Fitting a minibinder to a cyanobacterial DUF1016 domain

This site asks a binder to cover greasy and aromatic side chains while accommodating the glutamine and asparagine amides among them. Burying nonpolar surface is usually favorable, but burying an amide without a hydrogen-bond partner has a cost. The site consists of helices and an adjoining loop in a DUF1016 domain-containing protein from Cyanophyceae. All structures and binding effects here are computed predictions, not laboratory measurements.

Target sequence: MSKLEPRPSSTLFQEIRDLIDQARQRTAIAVNAELTLLYWQVGQRIHTQILQGDRATYGRQIINTLSAQLTEVYGKGWSKRQLHQCVQFAIAFPELQIVHN

Starting binder, 73 residues: SFKEFREKMISILREKLGDKIDVNTAFYSLLFLIAQGQFDMSPDEILEYLENMPPEELEKLVREAIEMVKENQ

Modelled complex:
Amino acid sequence: MSKLEPRPSSTLFQEIRDLIDQARQRTAIAVNAELTLLYWQVGQRIHTQILQGDRATYGRQIINTLSAQLTEVYGKGWSKRQLHQCVQFAIAFPELQIVHN
Amino acid sequence: SFKEFREKMISILREKLGDKIDVNTAFYSLLFLIAQGQFDMSPDEILEYLENMPPEELEKLVREAIEMVKENQ
């Protein structure tokens, strides 16, 4: 019967798997939190800009122009719908503080 | 306030999900859905909606939210 090595299967593997999974989970949470904060900040800044205008169409013009500019630089993910949703998010939460630790 | 919203939502998630899903993962995944406009509700209405949701349906919603976050990263 070989004594070369019992496989370091259940205990060692599970402990290392837990370390990897926990680190991956913390990283995913941090990335998600940063994206959510970004969307809020974008929405807040657009909302402030819209409030400086006098006409309902001013906000639509801002969003349409900004969407085209951001899409050219960063690609998809900055559609007119996404920017509108960012504004609605900032309106729903006038103060947002992401604390992720 | 957002702090109160976060505290209330985390309480709901902890109660209904237990240790099945990490509460912070669940919270930020649902917050992403809110930021995407997936709920046509005010923050208080969202809290009531989740509070009244059966635990197994909340778990399903949270797991779907987690997948949507992954698809947008």

The binder's second helix, roughly T25 to Q36, lies across the target's helices. Its first and third helices meet the target near F93, and its tail reaches target V31 and N32. Each mutant is made from, and compared with, the incumbent, meaning the best design so far. All changes are in the binder.

1. Variant F2→L is annotated as strongly affinity-lowering in the prediction. In the first helix, F2 rests against the target's loop residues F93, L96 and Q97. With leucine, no reliable binding arrangement emerges. Leucine is still hydrophobic, so the loop probably needs the broad, flat face of the ring.

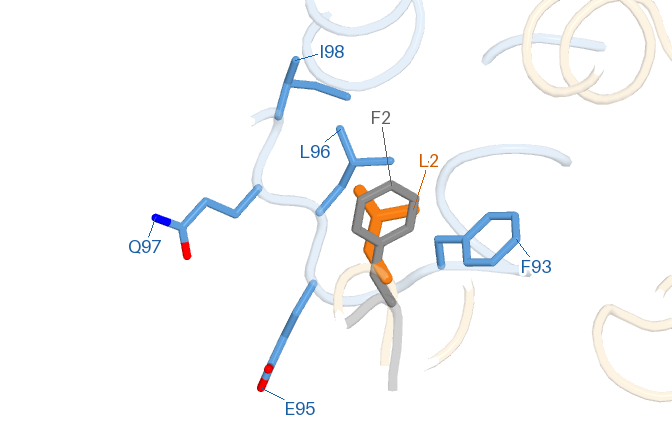
F2→L laid onto the earlier design's pose near target F93, L96 and Q97, with the old side chain gray, the new one orange and target residues blue. Throughout, dashed lines are the polar contacts of just the one model drawn; the description keeps to bonds found in a majority of the models.

2. Against the target, F2→L/Q36→K makes for a worse predicted binder. Besides removing the same ring, it replaces the amide that hydrogen-bonds to target Q82 with a long, positive side chain. The complex is again uncertain, so contacts cannot explain why the drop is milder than with F2→L alone.

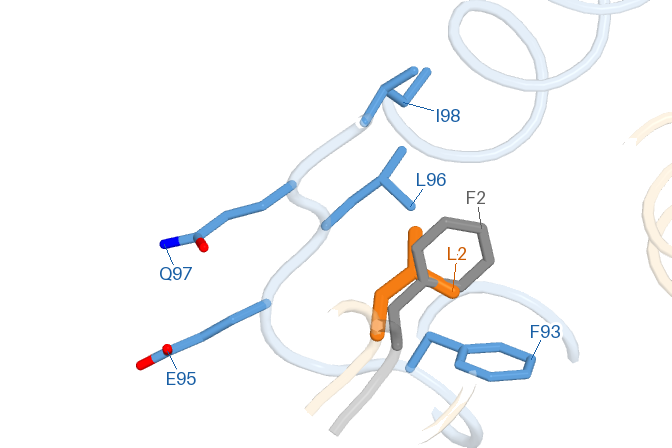
F2→L beside target F93, L96 and Q97.

3. If this binder is edited by F32→E/A35→I/P43→L, it is expected to bind less strongly. Binder F32 had leaned on target Y39, A35 on target F89, and P43, in the third helix, on target A92 and F93. The mutant cannot be placed with confidence. A charge against an aromatic ring or added bulk could be responsible, but the changes cannot be separated.

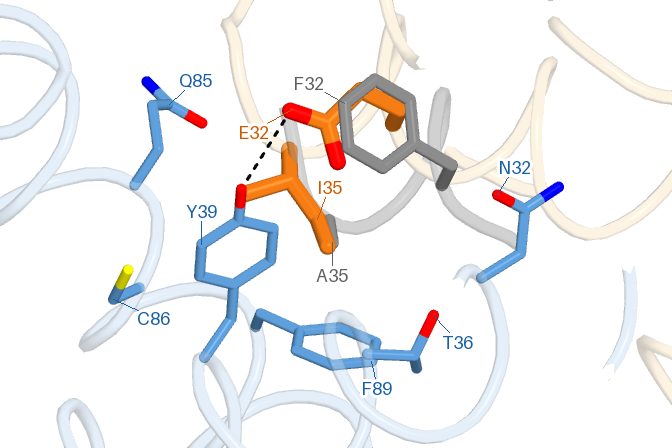
A35→I and F32→E near target T36, Y39 and F89.

4. The predicted annotation for Y28→M is that the binder holds the target better. Tyrosine, in the second helix, touched target I29, A33 and I98 and hydrogen-bonded to the target V99 backbone. Methionine keeps A33, I98 and a backbone hydrogen bond to target N32, but gives up I29 and V99. Binder D22 and Q36 also loosen their hold on target Q25 and Q82. These losses do not explain a gain, though a flexible chain may settle more easily here. This mutant becomes the incumbent.

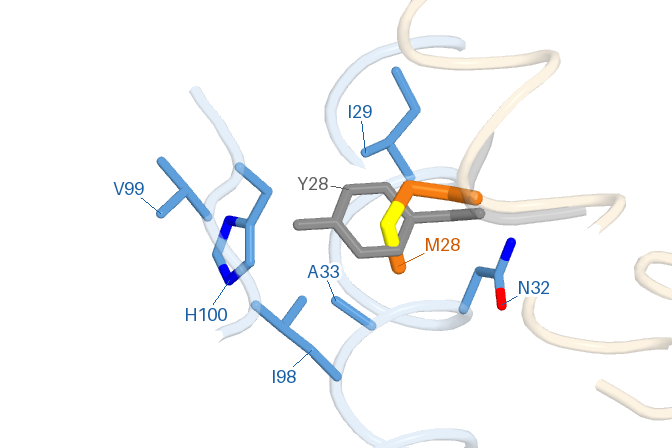
Y28→M among target I29, N32, A33, I98 and V99.

5. Variant D22→K/Q36→S is annotated as lowering predicted affinity. Loop residue D22 only grazed target Q25, and lysine finds no lasting partner. Binder Q36 brushed target Y39, Q82 and Q85, whereas the shorter serine just reaches Q82. The binder also shifts, losing its hydrogen bonds from M28 to target N32 and from Q73 to the target A28 backbone, along with F32's contact on target Y39. That wider rearrangement may be the real cost.

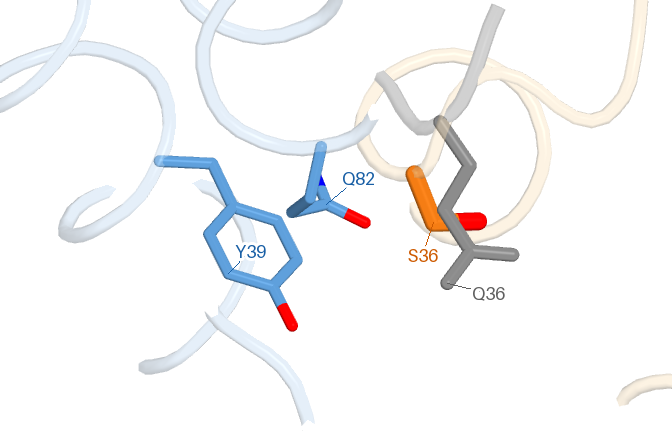
Q36→S near target Y39 and Q82.

6. Against the target, Q73→F makes for a worse binder in the model. The terminal glutamine touched target V31 and hydrogen-bonded to the target A28 backbone. Phenylalanine lies against both but cannot make that bond. Binder V69 gains target A28, while binder F32 trades target Y39 for N32. The new packing apparently does not repay these losses.

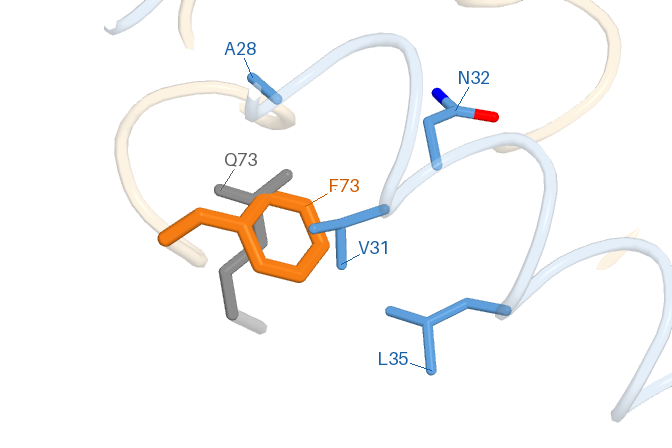
Q73→F beside target A28, V31 and N32.

7. If the incumbent is edited by A35→F, it is predicted to bind much less strongly. Alanine's methyl group, on the second helix, nestles against target Y39 and F89. Phenylalanine yields no dependable complex, probably because another ring cannot fit where the two proteins approach so closely.

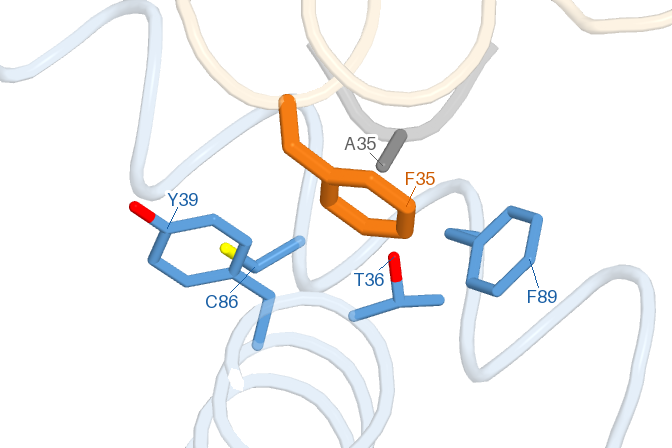
A35→F among target T36, Y39, C86 and F89.

8. The computed annotation for F2→I/Q73→G is much worse binding. The ring on target F93, L96 and Q97 becomes a branched chain, and the tail loses the side chain that met target A28 and V31. The binder's placement becomes doubtful. This agrees with a need for F2, although glycine may share the blame.

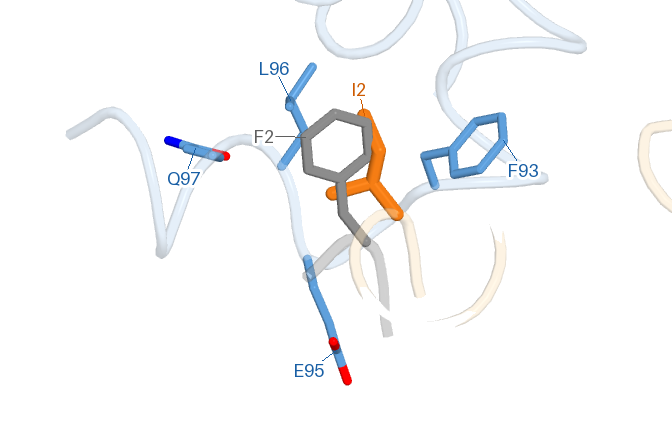
F2→I beside target F93, L96 and Q97.

9. Variant A35→Y/Q73→N is annotated as sharply affinity-lowering in the model. Tyrosine brings a ring into the methyl group's place by target Y39 and F89, while asparagine shortens the amide that reached target A28. No convincing complex forms. Given the result for A35→F, crowding is the likelier cause.

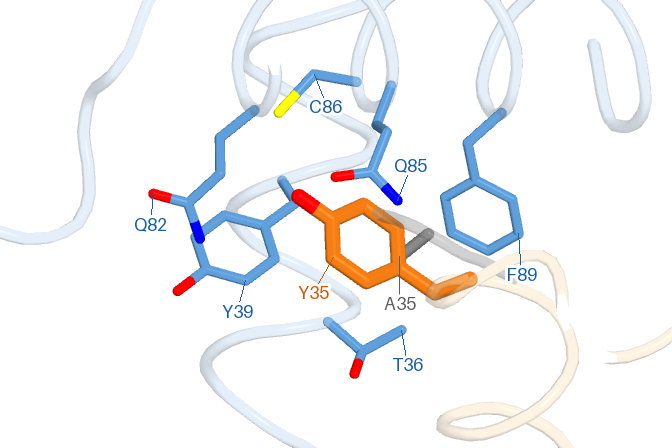
A35→Y among target T36, Y39, Q82 and F89.

10. Against the target, F2→P/L31→A/A35→R makes for a far worse predicted binder. It removes the ring on target F93, trims the leucine covering target T36 and F89, and puts a large charged group where alanine met target Y39 and F89. The model finds no trustworthy fit, and any of these changes could account for that.

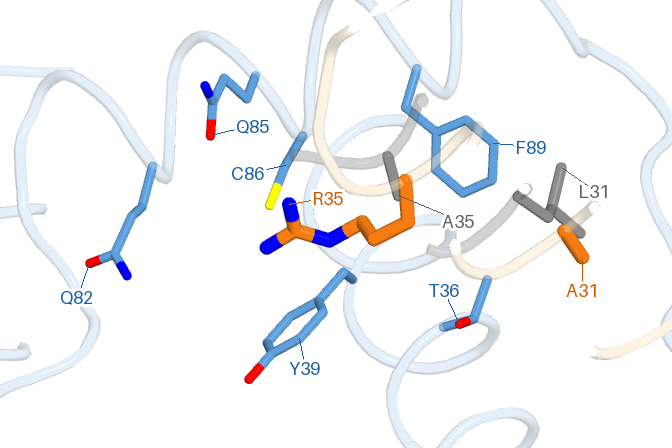
A35→R and L31→A near target T36, Y39 and F89.

11. If the incumbent is edited by T25→E/Q36→M, it is expected to bind more strongly. At the start of the second helix, glutamate keeps threonine's hydrogen bond to target Q25 and adds packing against target Q25 and I29. At the other end, methionine settles on target Y39 and Q82, which glutamine only skimmed. Binder D22 also regains target Q25. Better coverage at either end could explain the gain, and both changes pass into the new incumbent.

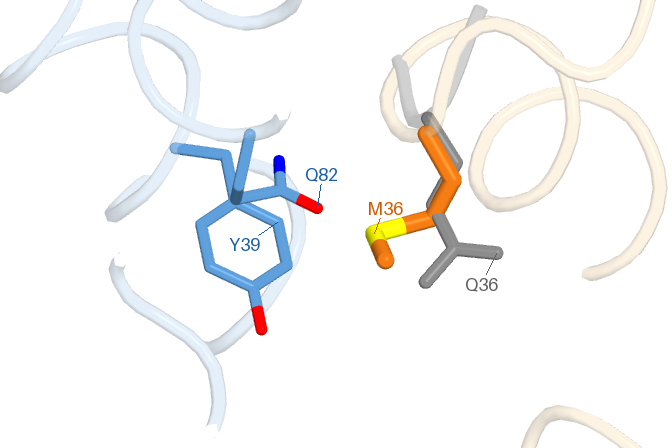
Q36→M beside target Y39 and Q82.

12. The annotation for F2→L/Q73→L is much worse predicted binding. Leucines replace both the ring on the target's F93 loop and the amide bonded to the target A28 backbone, leaving no well-defined complex. The strengthened design still appears to depend on F2, though the tail change is not isolated.

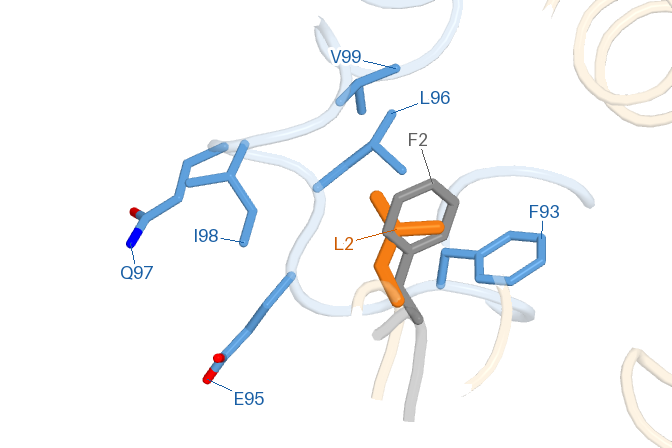
F2→L near target F93, L96, Q97 and I98.

13. Variant K3→E/M28→Y/V69→N is annotated as strongly affinity-enhancing in the prediction. In the first helix, glutamate lightly meets target Q97, where lysine had no stable partner. The restored tyrosine recovers target I29 and keeps A33 and I98, without the backbone bond to target N32. In the fourth helix, asparagine sits against target N32 as valine did. Binder S29 now hydrogen-bonds to that N32 and A35 gains target T36, while M36 leaves target Q82 and Q73 releases the target A28 backbone. More polar surroundings may suit the target's N32 amide, but no single change earns the credit, especially as methionine beat tyrosine earlier. All three enter the incumbent.

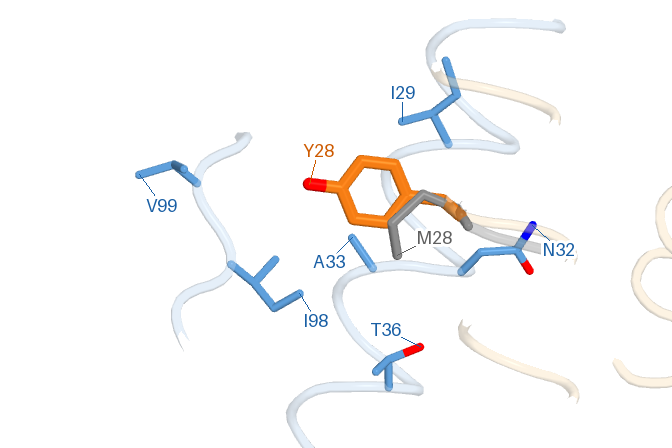
M28→Y among target I29, N32, A33 and I98.

14. Against the target, F5→I makes for a much worse modelled binder. F5 sits about a helical turn from F2 and shares target F93 with it. With isoleucine the docking is unresolved, suggesting that this target ring needs both aromatic partners, or that F5 helps hold the binder's first helix in place.

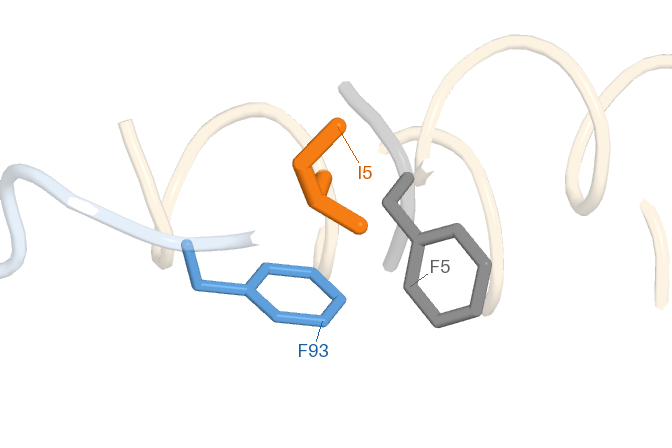
F5→I beside target F93.

15. If the incumbent is edited by D22→L/E25→Q, it is predicted to bind far less strongly. Leucine still touches target Q25, and glutamine keeps glutamate's hydrogen bond to Q25 and its packing on target Q25 and I29. Farther along, binder S29 loses its bond to target N32 and A35 leaves target T36. The local contacts do not explain the drop. Those distant losses, or the removal of two negative charges, might.

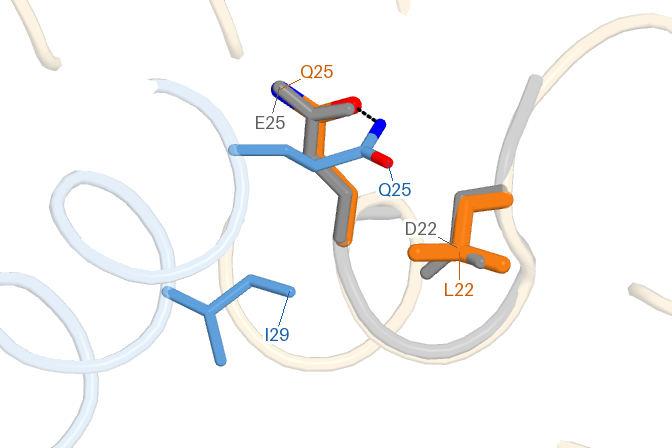
E25→Q and D22→L near target Q25 and I29.

16. The predicted annotation for L31→N is that the binder holds the target far worse. Leucine lies midway along the second helix, against target T36 and F89. Asparagine gives no credible complex. It is similar in size, so the likely trouble is burying a polar amide against a nonpolar patch.

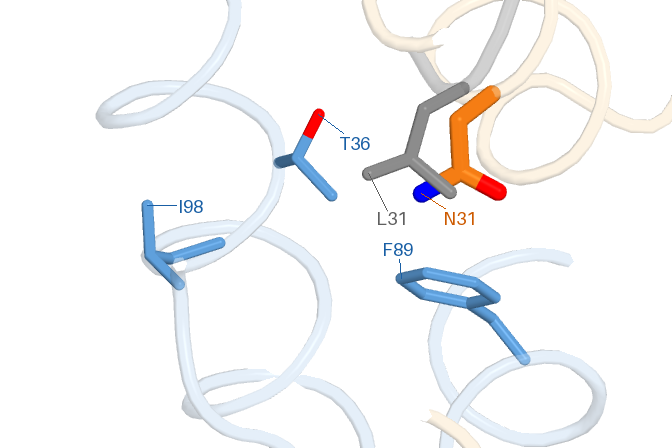
L31→N near target T36, F89 and I98.

17. Variant G37→L is annotated as greatly lowering computed affinity. This glycine follows the second helix and makes only glancing contact with target Q85, yet leucine leaves the complex undetermined. Leucine may collide with the target or resist a backbone turn that glycine adopts easily.

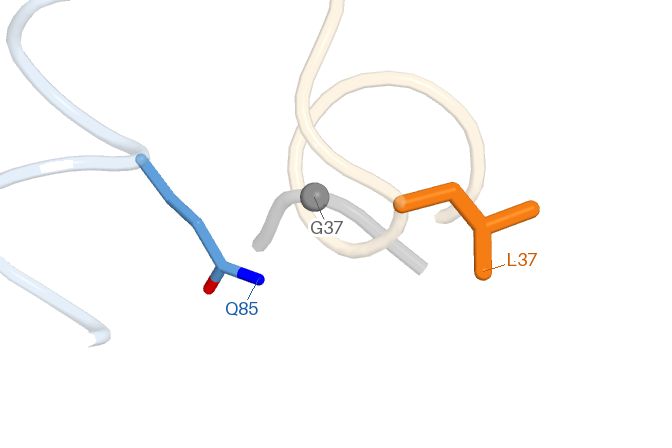
G37→L beside target Q85.

18. Against the target, A35→V makes for a far worse predicted binder. Valine keeps alanine's contacts with target T36 and F89, adds target Y39, and forms a backbone hydrogen bond to target Q82. Binder F2 gains target I98 and M36 regains Q82, but S29 loses its bond to target N32. The extra contacts do not explain the outcome. Even modest bulk may disturb the helix's seating, and valine favors helices less than alanine does.

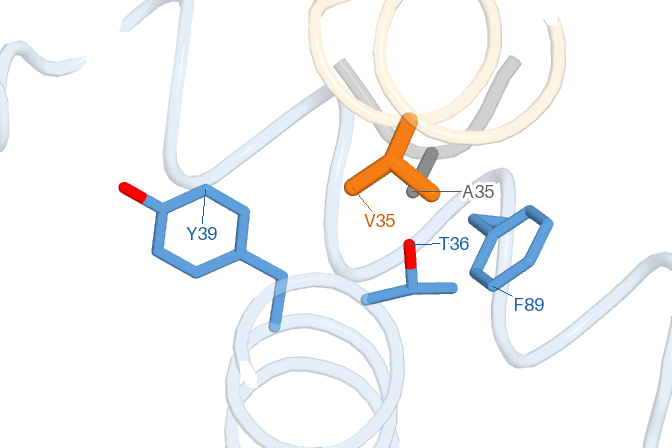
A35→V among target T36, Y39 and F89.

The best design overall is mutant 13, which differs from the start by K3→E/T25→E/Q36→M/V69→N. It is predicted to bind far better than the starting binder, with a confidently modelled interface.

Final sequence: SFEEFREKMISILREKLGDKIDVNEAFYSLLFLIAMGQFDMSPDEILEYLENMPPEELEKLVREAIEMNKENQ

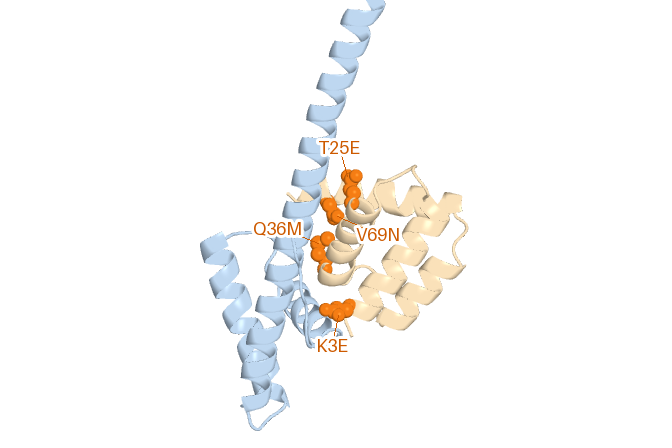
The final complex, with the target pale blue, the binder pale orange and side chains that differ from the start as orange spheres.

For this target, the predictions favor a closely fitted nonpolar center with polar edges. Binder F2 and F5 supply aromatic rings for target F93, and binder L31 provides a hydrophobic cover for target T36 and F89. Binder positions 35 and 37 do best small, as alanine and glycine. Binder F32 and M36 cover target Y39, while I34 and P43 sit by target F89 and F93, although none of these four was changed alone. At binder position 28, tyrosine or methionine can cover target A33 and I98, with the preference possibly depending on other residues.

At the edges, the favored design has acidic D22 and E25 near target Q25, and polar S29, N69 and Q73 around target N32. The predictions argue against aliphatic replacements for the first helix's rings, an amide at 31, bulk at 35 or 37, a ring at 73, and removing the acids at 22 and 25 together. They also caution against judging a change by its added contacts, since packing gained in one place can come with a hydrogen bond lost in another.